The starting design is an antibody Fv modelled against the biotin carboxyl carrier protein of acetyl-CoA carboxylase from Bacillota. Its heavy chain (HC) and light chain (LC) sit across a long target loop and the neighbouring strands.

Starting design: VH: EVQLVESGGGLVQPGGSLRLSCAASGFTVSDYHIHWVRQAPGKGLEWVASIYSGWGTTYYADSVKGRFTISADTSKNTAYLQMNSLRAEDTAVYYCARNLTGDSSLYKVGFGYWGQGTLVTVSS VL: DIQMTQSPSSLSASVGDRVTITCRASQSIRDDLAWYQQKPGKAPKLLIYSATNLASGVPSRFSGSRSGTDFTLTISSLQPEDFATYYCQQSNYRSMTFTFGQGTKVEIK

Target: MGVTHEAPQPAKEGTLVLSPTVGVFYSAPSPDARPFVEVGDQVKKGDTLCIIEAMKLMNEIPAELDGTVAEICVGNGQVVEFNQPLFRIV

Here is the predicted structure of the unmutated complex.
Amino acid sequence: MGVTHEAPQPAKEGTLVLSPTVGVFYSAPSPDARPFVEVGDQVKKGDTLCIIEAMKLMNEIPAELDGTVAEICVGNGQVVEFNQPLFRIV
Amino acid sequence: EVQLVESGGGLVQPGGSLRLSCAASGFTVSDYHIHWVRQAPGKGLEWVASIYSGWGTTYYADSVKGRFTISADTSKNTAYLQMNSLRAEDTAVYYCARNLTGDSSLYKVGFGYWGQGTLVTVSS
Amino acid sequence: DIQMTQSPSSLSASVGDRVTITCRASQSIRDDLAWYQQKPGKAPKLLIYSATNLASGVPSRFSGSRSGTDFTLTISSLQPEDFATYYCQQSNYRSMTFTFGQGTKVEIK
């Protein structure tokens, strides 16, 4: 049996929500609005978690599964890259 | 003093079009969500559409998707509802409304300010 | 898609009565609920924001409460000006939908 070289495993349990594109992360539907989610919130598949602004379009990012928001990995107004972790859902 | 004034209602035939206006004063339209809410005669309130014109984001009730378009003109401080392919069930008083103001540490949920409404009648 | 079930659809009451109106959300909406009063021929008026907070200028006889997905509007001592129709409304910022209950008409007995 050969040794496998795998990418580092996540240190924490759950599923990561990754950015589908390069863009700007927004945590709320407007600057003065309540954030879509906070750590500890329960979410259902299809719930909007954030907006990524890319190419002047505001793209809503939905939850892909039910769970609890364990971590918010980026800050409001942060530039994010393709496949950058945004949330951890457990 | 925050004010919202709707206009543009009237009588229109089925399949026709109408554009409603919501003229805002006392605040900048692009800083807030603006909502359209309708009420058919003798019926309850029904949310129709919302816009945050600061980002150009729009949202619609399923009953009006593809037929109605919400927009805003920041230079006129006015929101609009373009209603196409009108049906008899679109007959209602149409209100525009604005959300309450929150700050960074306190969020408020509710439509704090309402216009007087404008009547749209869709009839042959 | 969140449904709001408001009850009762109507009630008759006398001045001085304690009146209770309820709304149930089909799923969790946290405290993202408002209550409105509407009189014939008038726009709705906000009474309660964020489930429990009294809006500016609203008499203290009005109060809102939440237990899970059950929300209650209470009028502690009904006054003549309180005969109106009342609506709950959820504001779901995750789906950006703003669903109203069907309304409760409060009539004089």

Numbering is sequential along each chain, and residues without an HC or LC label belong to the target. HC aromatic rings gather around Pro29, Ser30 and Pro31, while LC aspartates pair with Arg34 and LC arginines with Asp41. All structures and outcomes here are computed, and none has been tested experimentally.

The first round makes HC Y52W, replacing a tyrosine that rests against Ser30 and Pro31. Predicted affinity falls sharply. No reliable pose emerges, possibly because the larger indole does not fit beside the loop.

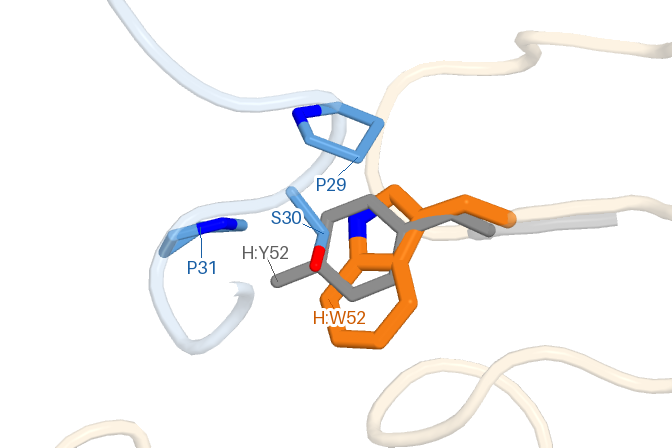
HC Y52W near Pro29, Ser30 and Pro31, with the old side chain gray, the new one orange and the target's residues blue. Each close-up shows one of several predicted models, with close polar atoms joined by dashes; the description keeps to bonds found in a majority of the models.

Round two combines HC Y52F with HC W55F, whose tryptophan spans Tyr26, Pro29, Ser30, Pro31, Ile51 and Met58. Computed binding goes down. HC Phe52 keeps the tyrosine's contacts, but HC Phe55 misses Ser30 and Pro31. That reduced coverage is a plausible cause, though the changes are not separated.

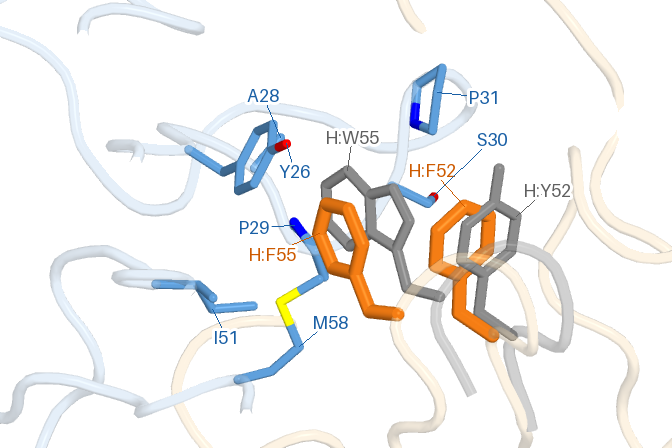
HC W55F and Y52F with Tyr26, Pro29, Ser30, Pro31, Ile51 and Met58.

Next, HC Y107E replaces a CDR-H3 ring lying along Asp32, Ala33, Arg34 and Pro35. Predicted affinity rises greatly, and the change is kept. The glutamate hydrogen-bonds to Ser30, its backbone bonds to that of Asp32, and HC Leu106 settles against Asp32 and Ala33. A closer fit between the two loops probably explains the gain.

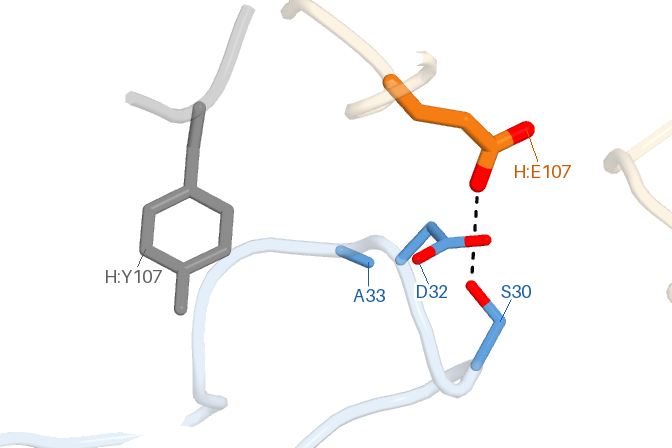
HC Y107E near Ser30, Asp32 and Ala33, with the old binder laid onto the new pose.

HC Y59K alters a tyrosine that touches and hydrogen-bonds to Glu60. It comes out behind the best design so far in the prediction. Lysine forms a salt bridge with Glu60, but the HC Leu106 contacts and the HC Glu107 backbone bond disappear, perhaps outweighing the new charge pair.

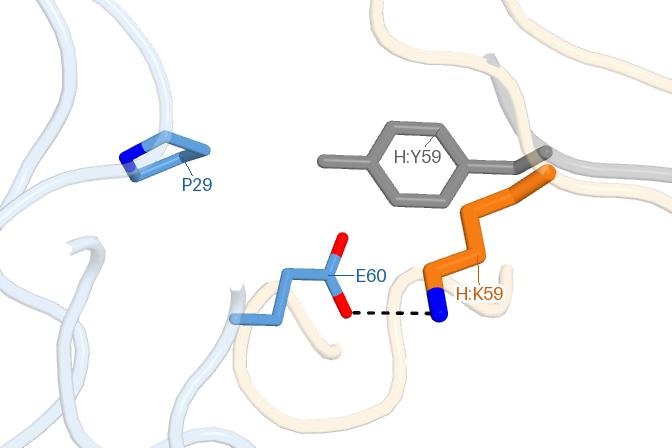
HC Y59K with Pro29 and Glu60.

Round five joins HC Y52R, HC Y59M and LC R94N. The tyrosines meet Ser30, Pro31 and Glu60, while the arginine lies against Phe36, Val37 and Asp47 and bonds to the backbones of Phe36, Gln42 and Thr48. The set is predicted to be severely damaging. Without a dependable pose, the loss cannot be assigned to any one change.

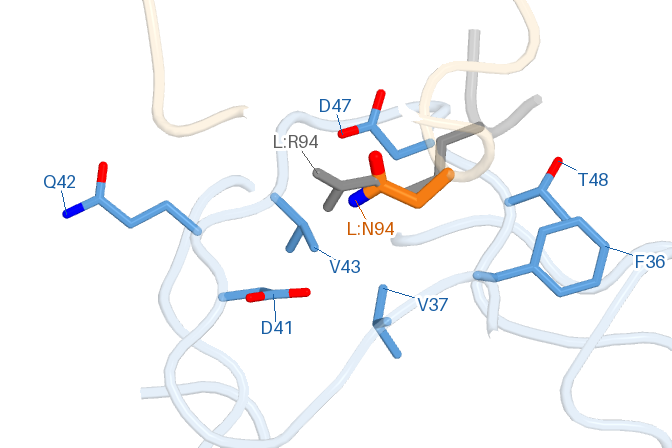
LC R94N among Phe36, Val37, Gln42, Asp47 and Thr48.

HC E107Y then exchanges the glutamate bonded to Ser30 and Asp32, alongside HC V109T and LC N92L at positions without steady target contact. Computed binding goes up, and all three are carried forward. HC Tyr107 leans on Arg34, LC Arg30 gains a bond to the Pro35 backbone and LC Arg94 reaches Val43, while HC Leu106 lets go. Only HC Thr109 and LC Leu92 now differ from the start. Neither holds the target, so one or both may help by shaping the binding loops.

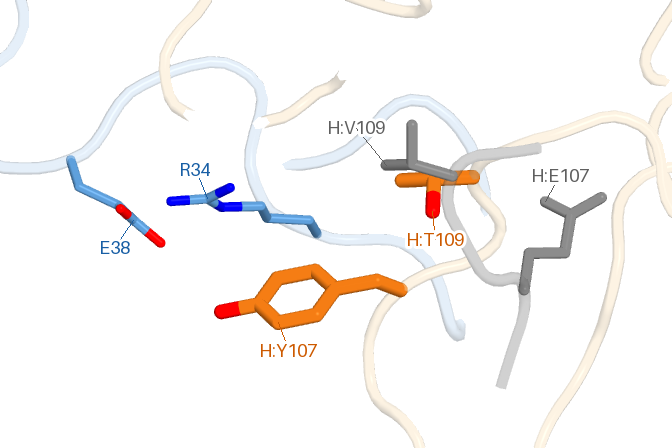
HC E107Y and V109T near Arg34 and Glu38, with the old binder laid onto the new pose.

Round seven tries LC Y93E, where the ring lies on Pro29 and Phe36. Predicted affinity falls steeply. Glutamate retains Pro29 but loses Phe36, and the bond from HC Tyr59 to Glu60 breaks. A carboxylate probably suits this nonpolar patch poorly.

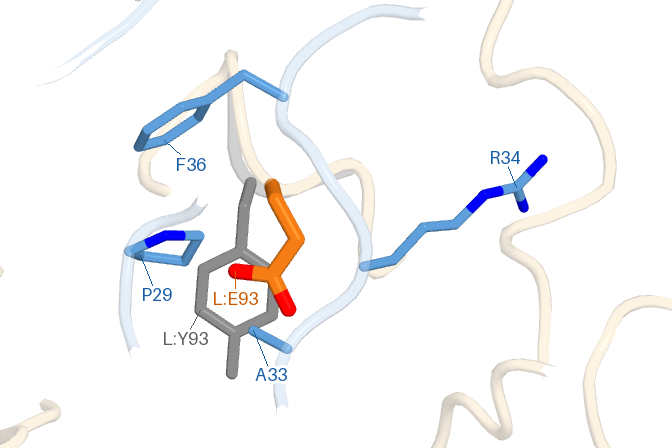
LC Y93E with Pro29, Ala33, Arg34 and Phe36.

HC L106S changes a leucine that now has no stable target contact. It is predicted to be tolerated, with no clear gain, and is not kept. Serine also stays clear of the target, which likely explains the indifference.

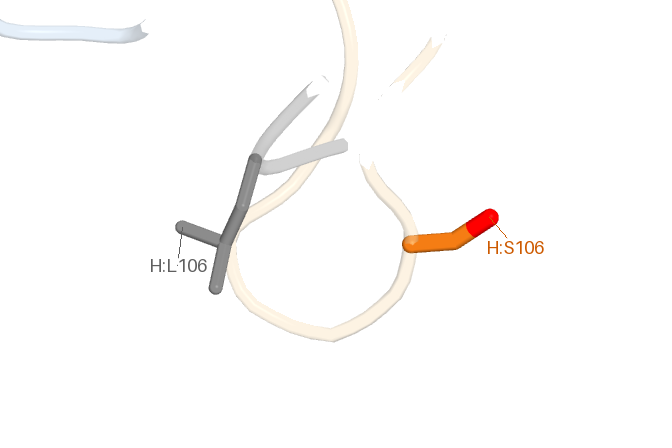
HC L106S, with the old binder laid onto the new pose and no target residue close enough to draw.

Round nine groups HC L106A, at that same position, with LC R30V and LC D31E. LC Arg30 lies against Arg34, bonds to the Pro35 and Phe36 backbones and pairs with Asp41; LC Asp31 only grazes Arg34. Computed binding goes down. Alanine touches Asp32, but valine keeps only Arg34 and glutamate finds no partner. Losing the arginine's polar bonds may contribute.

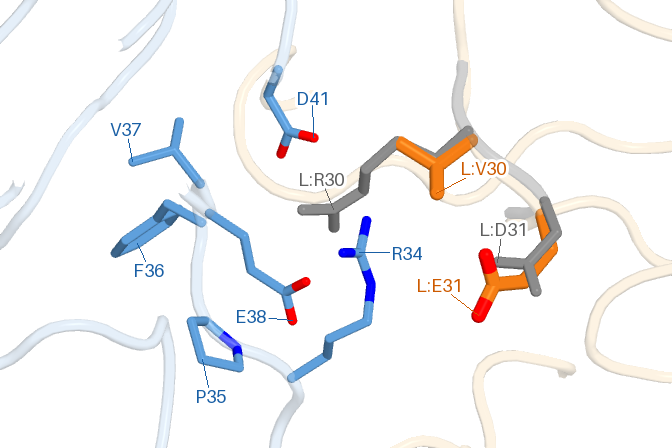
LC R30V and D31E with Arg34, Pro35, Phe36 and Asp41.

HC Y59T, Y107L and K108Y together replace the tyrosine bonded to Glu60, the tyrosine on Arg34 and a lysine with no steady partner. The prediction comes out about level, so the best design so far stands. Threonine releases Glu60, leucine meets Asp32 through packing and a backbone bond, and HC His33 bonds to Ser30; HC Tyr108 remains free. Gains and losses may cancel.

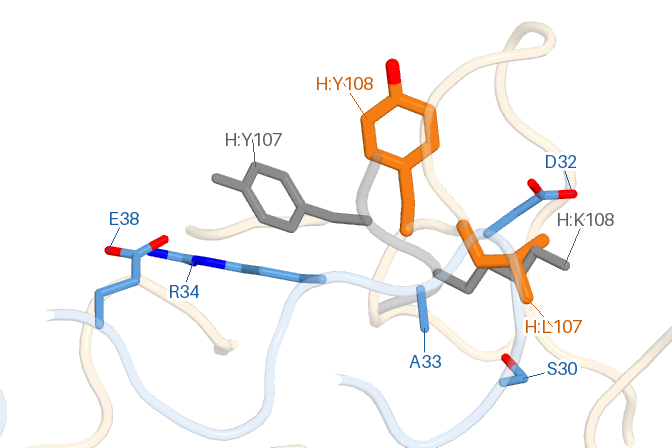
HC Y107L and K108Y near Ser30, Asp32 and Arg34.

In round eleven, LC R94Y replaces an arginine that pairs with Asp41 and Asp47, contacts Val37 and Val43, and bonds to the backbones of Phe36, Gln42 and Thr48. The variant comes out far behind in the prediction. Its placement is uncertain, and a neutral, rigid ring presumably cannot reproduce the guanidinium's network.

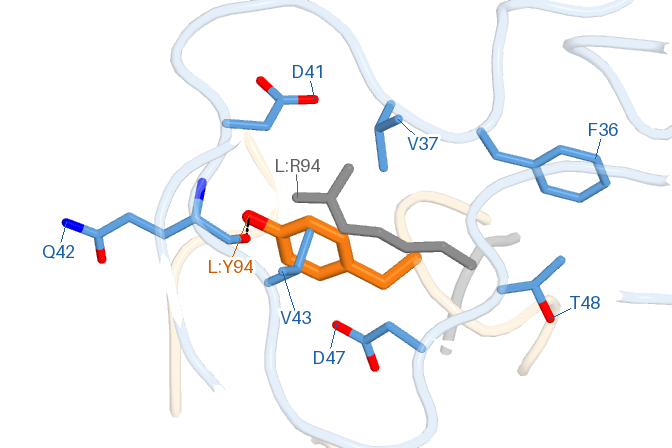
LC R94Y among Phe36, Asp41, Gln42, Asp47 and Thr48.

LC S28E changes a serine that just brushes Gln42. Predicted affinity holds roughly steady, and serine stays. Glutamate makes no lasting contact, suggesting a peripheral position. The bond from HC Tyr59 to Glu60 also lapses, apparently at little cost.

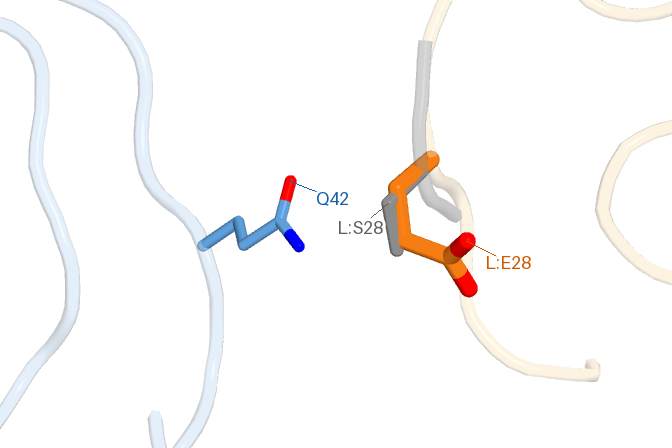
LC S28E beside Gln42.

With LC S95R, the residue replaced is a serine in marginal contact with Asp47. The change is predicted to be damaging. Arginine forms a salt bridge with Asp47 and lies against Lys44, while LC Gln27 loses its own contact with Lys44. Crowding beside that positive lysine may offset the bridge.

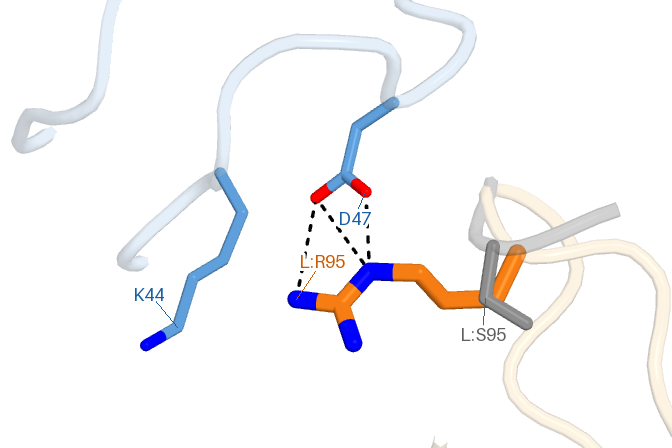
LC S95R with Lys44 and Asp47.

Round fourteen pairs HC Y107D with LC D31K; the tyrosine rests on Arg34 and the aspartate skims it. Predicted affinity falls. HC Asp107 gains a salt bridge to Arg34, but LC Lys31 brings a positive charge against the same residue. Repulsion, loss of the ring or both could be responsible.

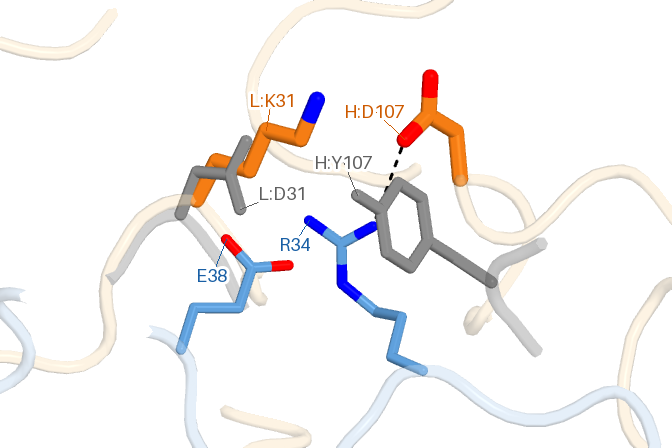
HC Y107D and LC D31K with Arg34 and Glu38.

LC R30Y exchanges the arginine that links Arg34, Pro35, Phe36 and Asp41. Computed binding goes down markedly. Tyrosine hydrogen-bonds to Asp41 and the Gln42 backbone, which seems poor compensation for the salt bridge and the bonds to Pro35 and Phe36.

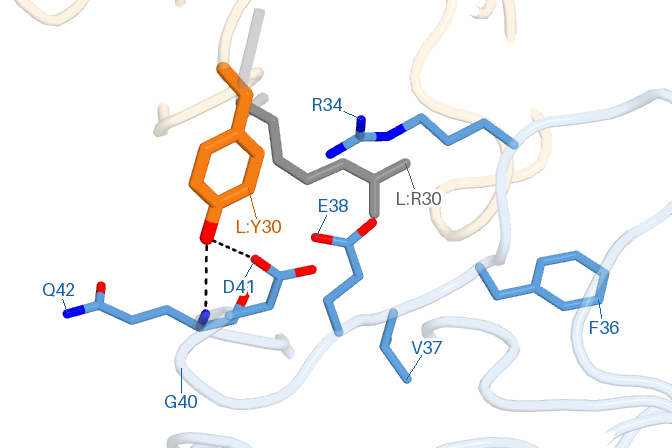
LC R30Y with Arg34, Phe36, Asp41 and Gln42.

Round sixteen brings LC S28Y, at the serine near Gln42, and LC D32L, at an aspartate paired with Arg34. The pair is predicted to be highly damaging. Tyrosine scarcely reaches Asp41, leucine touches Arg34 without balancing its charge, and LC Arg30 shifts from Arg34 to Glu38. The missing salt bridge is the likelier cause, although it is not tested alone.

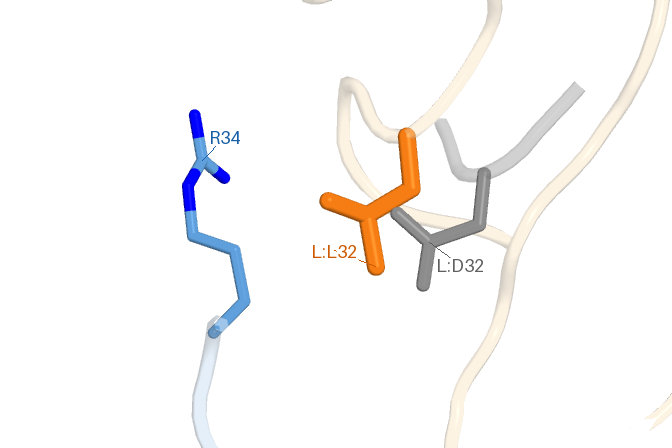
LC D32L beside Arg34.

HC L106P and K108G, both at positions off the target, are then combined with LC S95R at the serine bordering Asp47. This design comes out behind in the prediction. Proline grazes Asp32, glycine has no steady contact, and arginine again meets Lys44 and Asp47. The arginine's earlier penalty may simply persist.

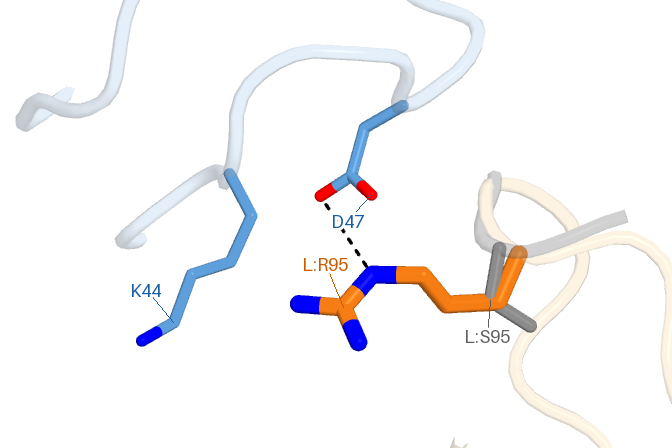
LC S95R near Lys44 and Asp47.

Round eighteen couples HC G102Y, at a glycine without steady contact, with LC M96N, at a methionine loosely touching Gly46, Thr48 and Glu60. Predicted affinity rises, and both changes are kept. Tyrosine covers Asp32 and Ala33, and asparagine hydrogen-bonds to Thr48. Either or both may help by giving an underused position a definite partner.

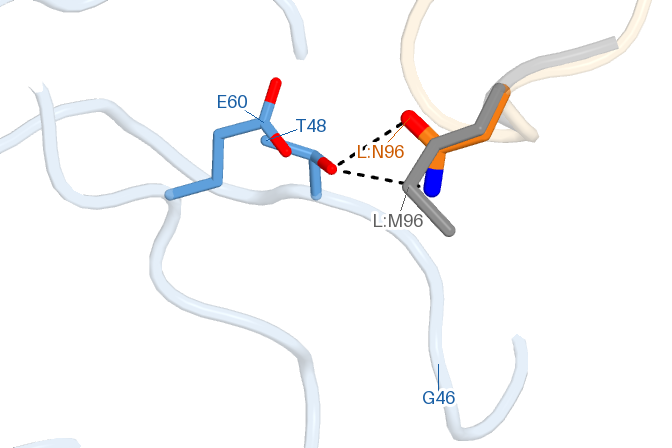
LC M96N with Gly46, Thr48 and Glu60.

This design is the best overall and comes out far ahead of the start in the prediction, with a confidently modelled interface. It carries HC G102Y and V109T, and LC N92L and M96N.

Final design: VH: EVQLVESGGGLVQPGGSLRLSCAASGFTVSDYHIHWVRQAPGKGLEWVASIYSGWGTTYYADSVKGRFTISADTSKNTAYLQMNSLRAEDTAVYYCARNLTYDSSLYKTGFGYWGQGTLVTVSS VL: DIQMTQSPSSLSASVGDRVTITCRASQSIRDDLAWYQQKPGKAPKLLIYSATNLASGVPSRFSGSRSGTDFTLTISSLQPEDFATYYCQQSLYRSNTFTFGQGTKVEIK

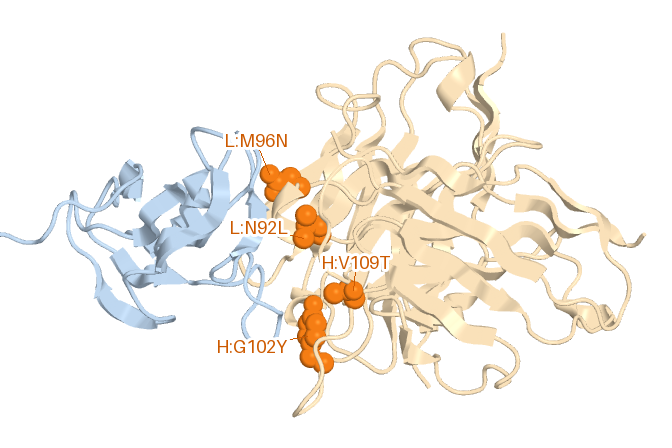
The whole final complex, with the target pale blue, the binder pale orange and side chains that differ from the start as orange spheres.

Against this target, the predictions favor aromatic cover around Pro29: HC Tyr52 and HC Trp55 at their present sizes, and LC Tyr93 reaching to Phe36. They also favor specific charge pairs, with LC Arg30 and LC Arg94 holding Asp41 and nearby backbone, LC Arg94 additionally meeting Asp47, and LC Asp32 facing Arg34. A ring at HC 102 together with a small hydrogen-bonding side chain at LC 96 appears to extend this core, and HC Thr109 with LC Leu92 may support it indirectly. HC 106, HC 107 and LC 28 accept more variety.

The predictions argue against enlarging HC 52, making LC 93 acidic or trading either key arginine for tyrosine. They also disfavor lysine at HC 59 and arginine at LC 95, where a new salt bridge comes with the loss of other contacts.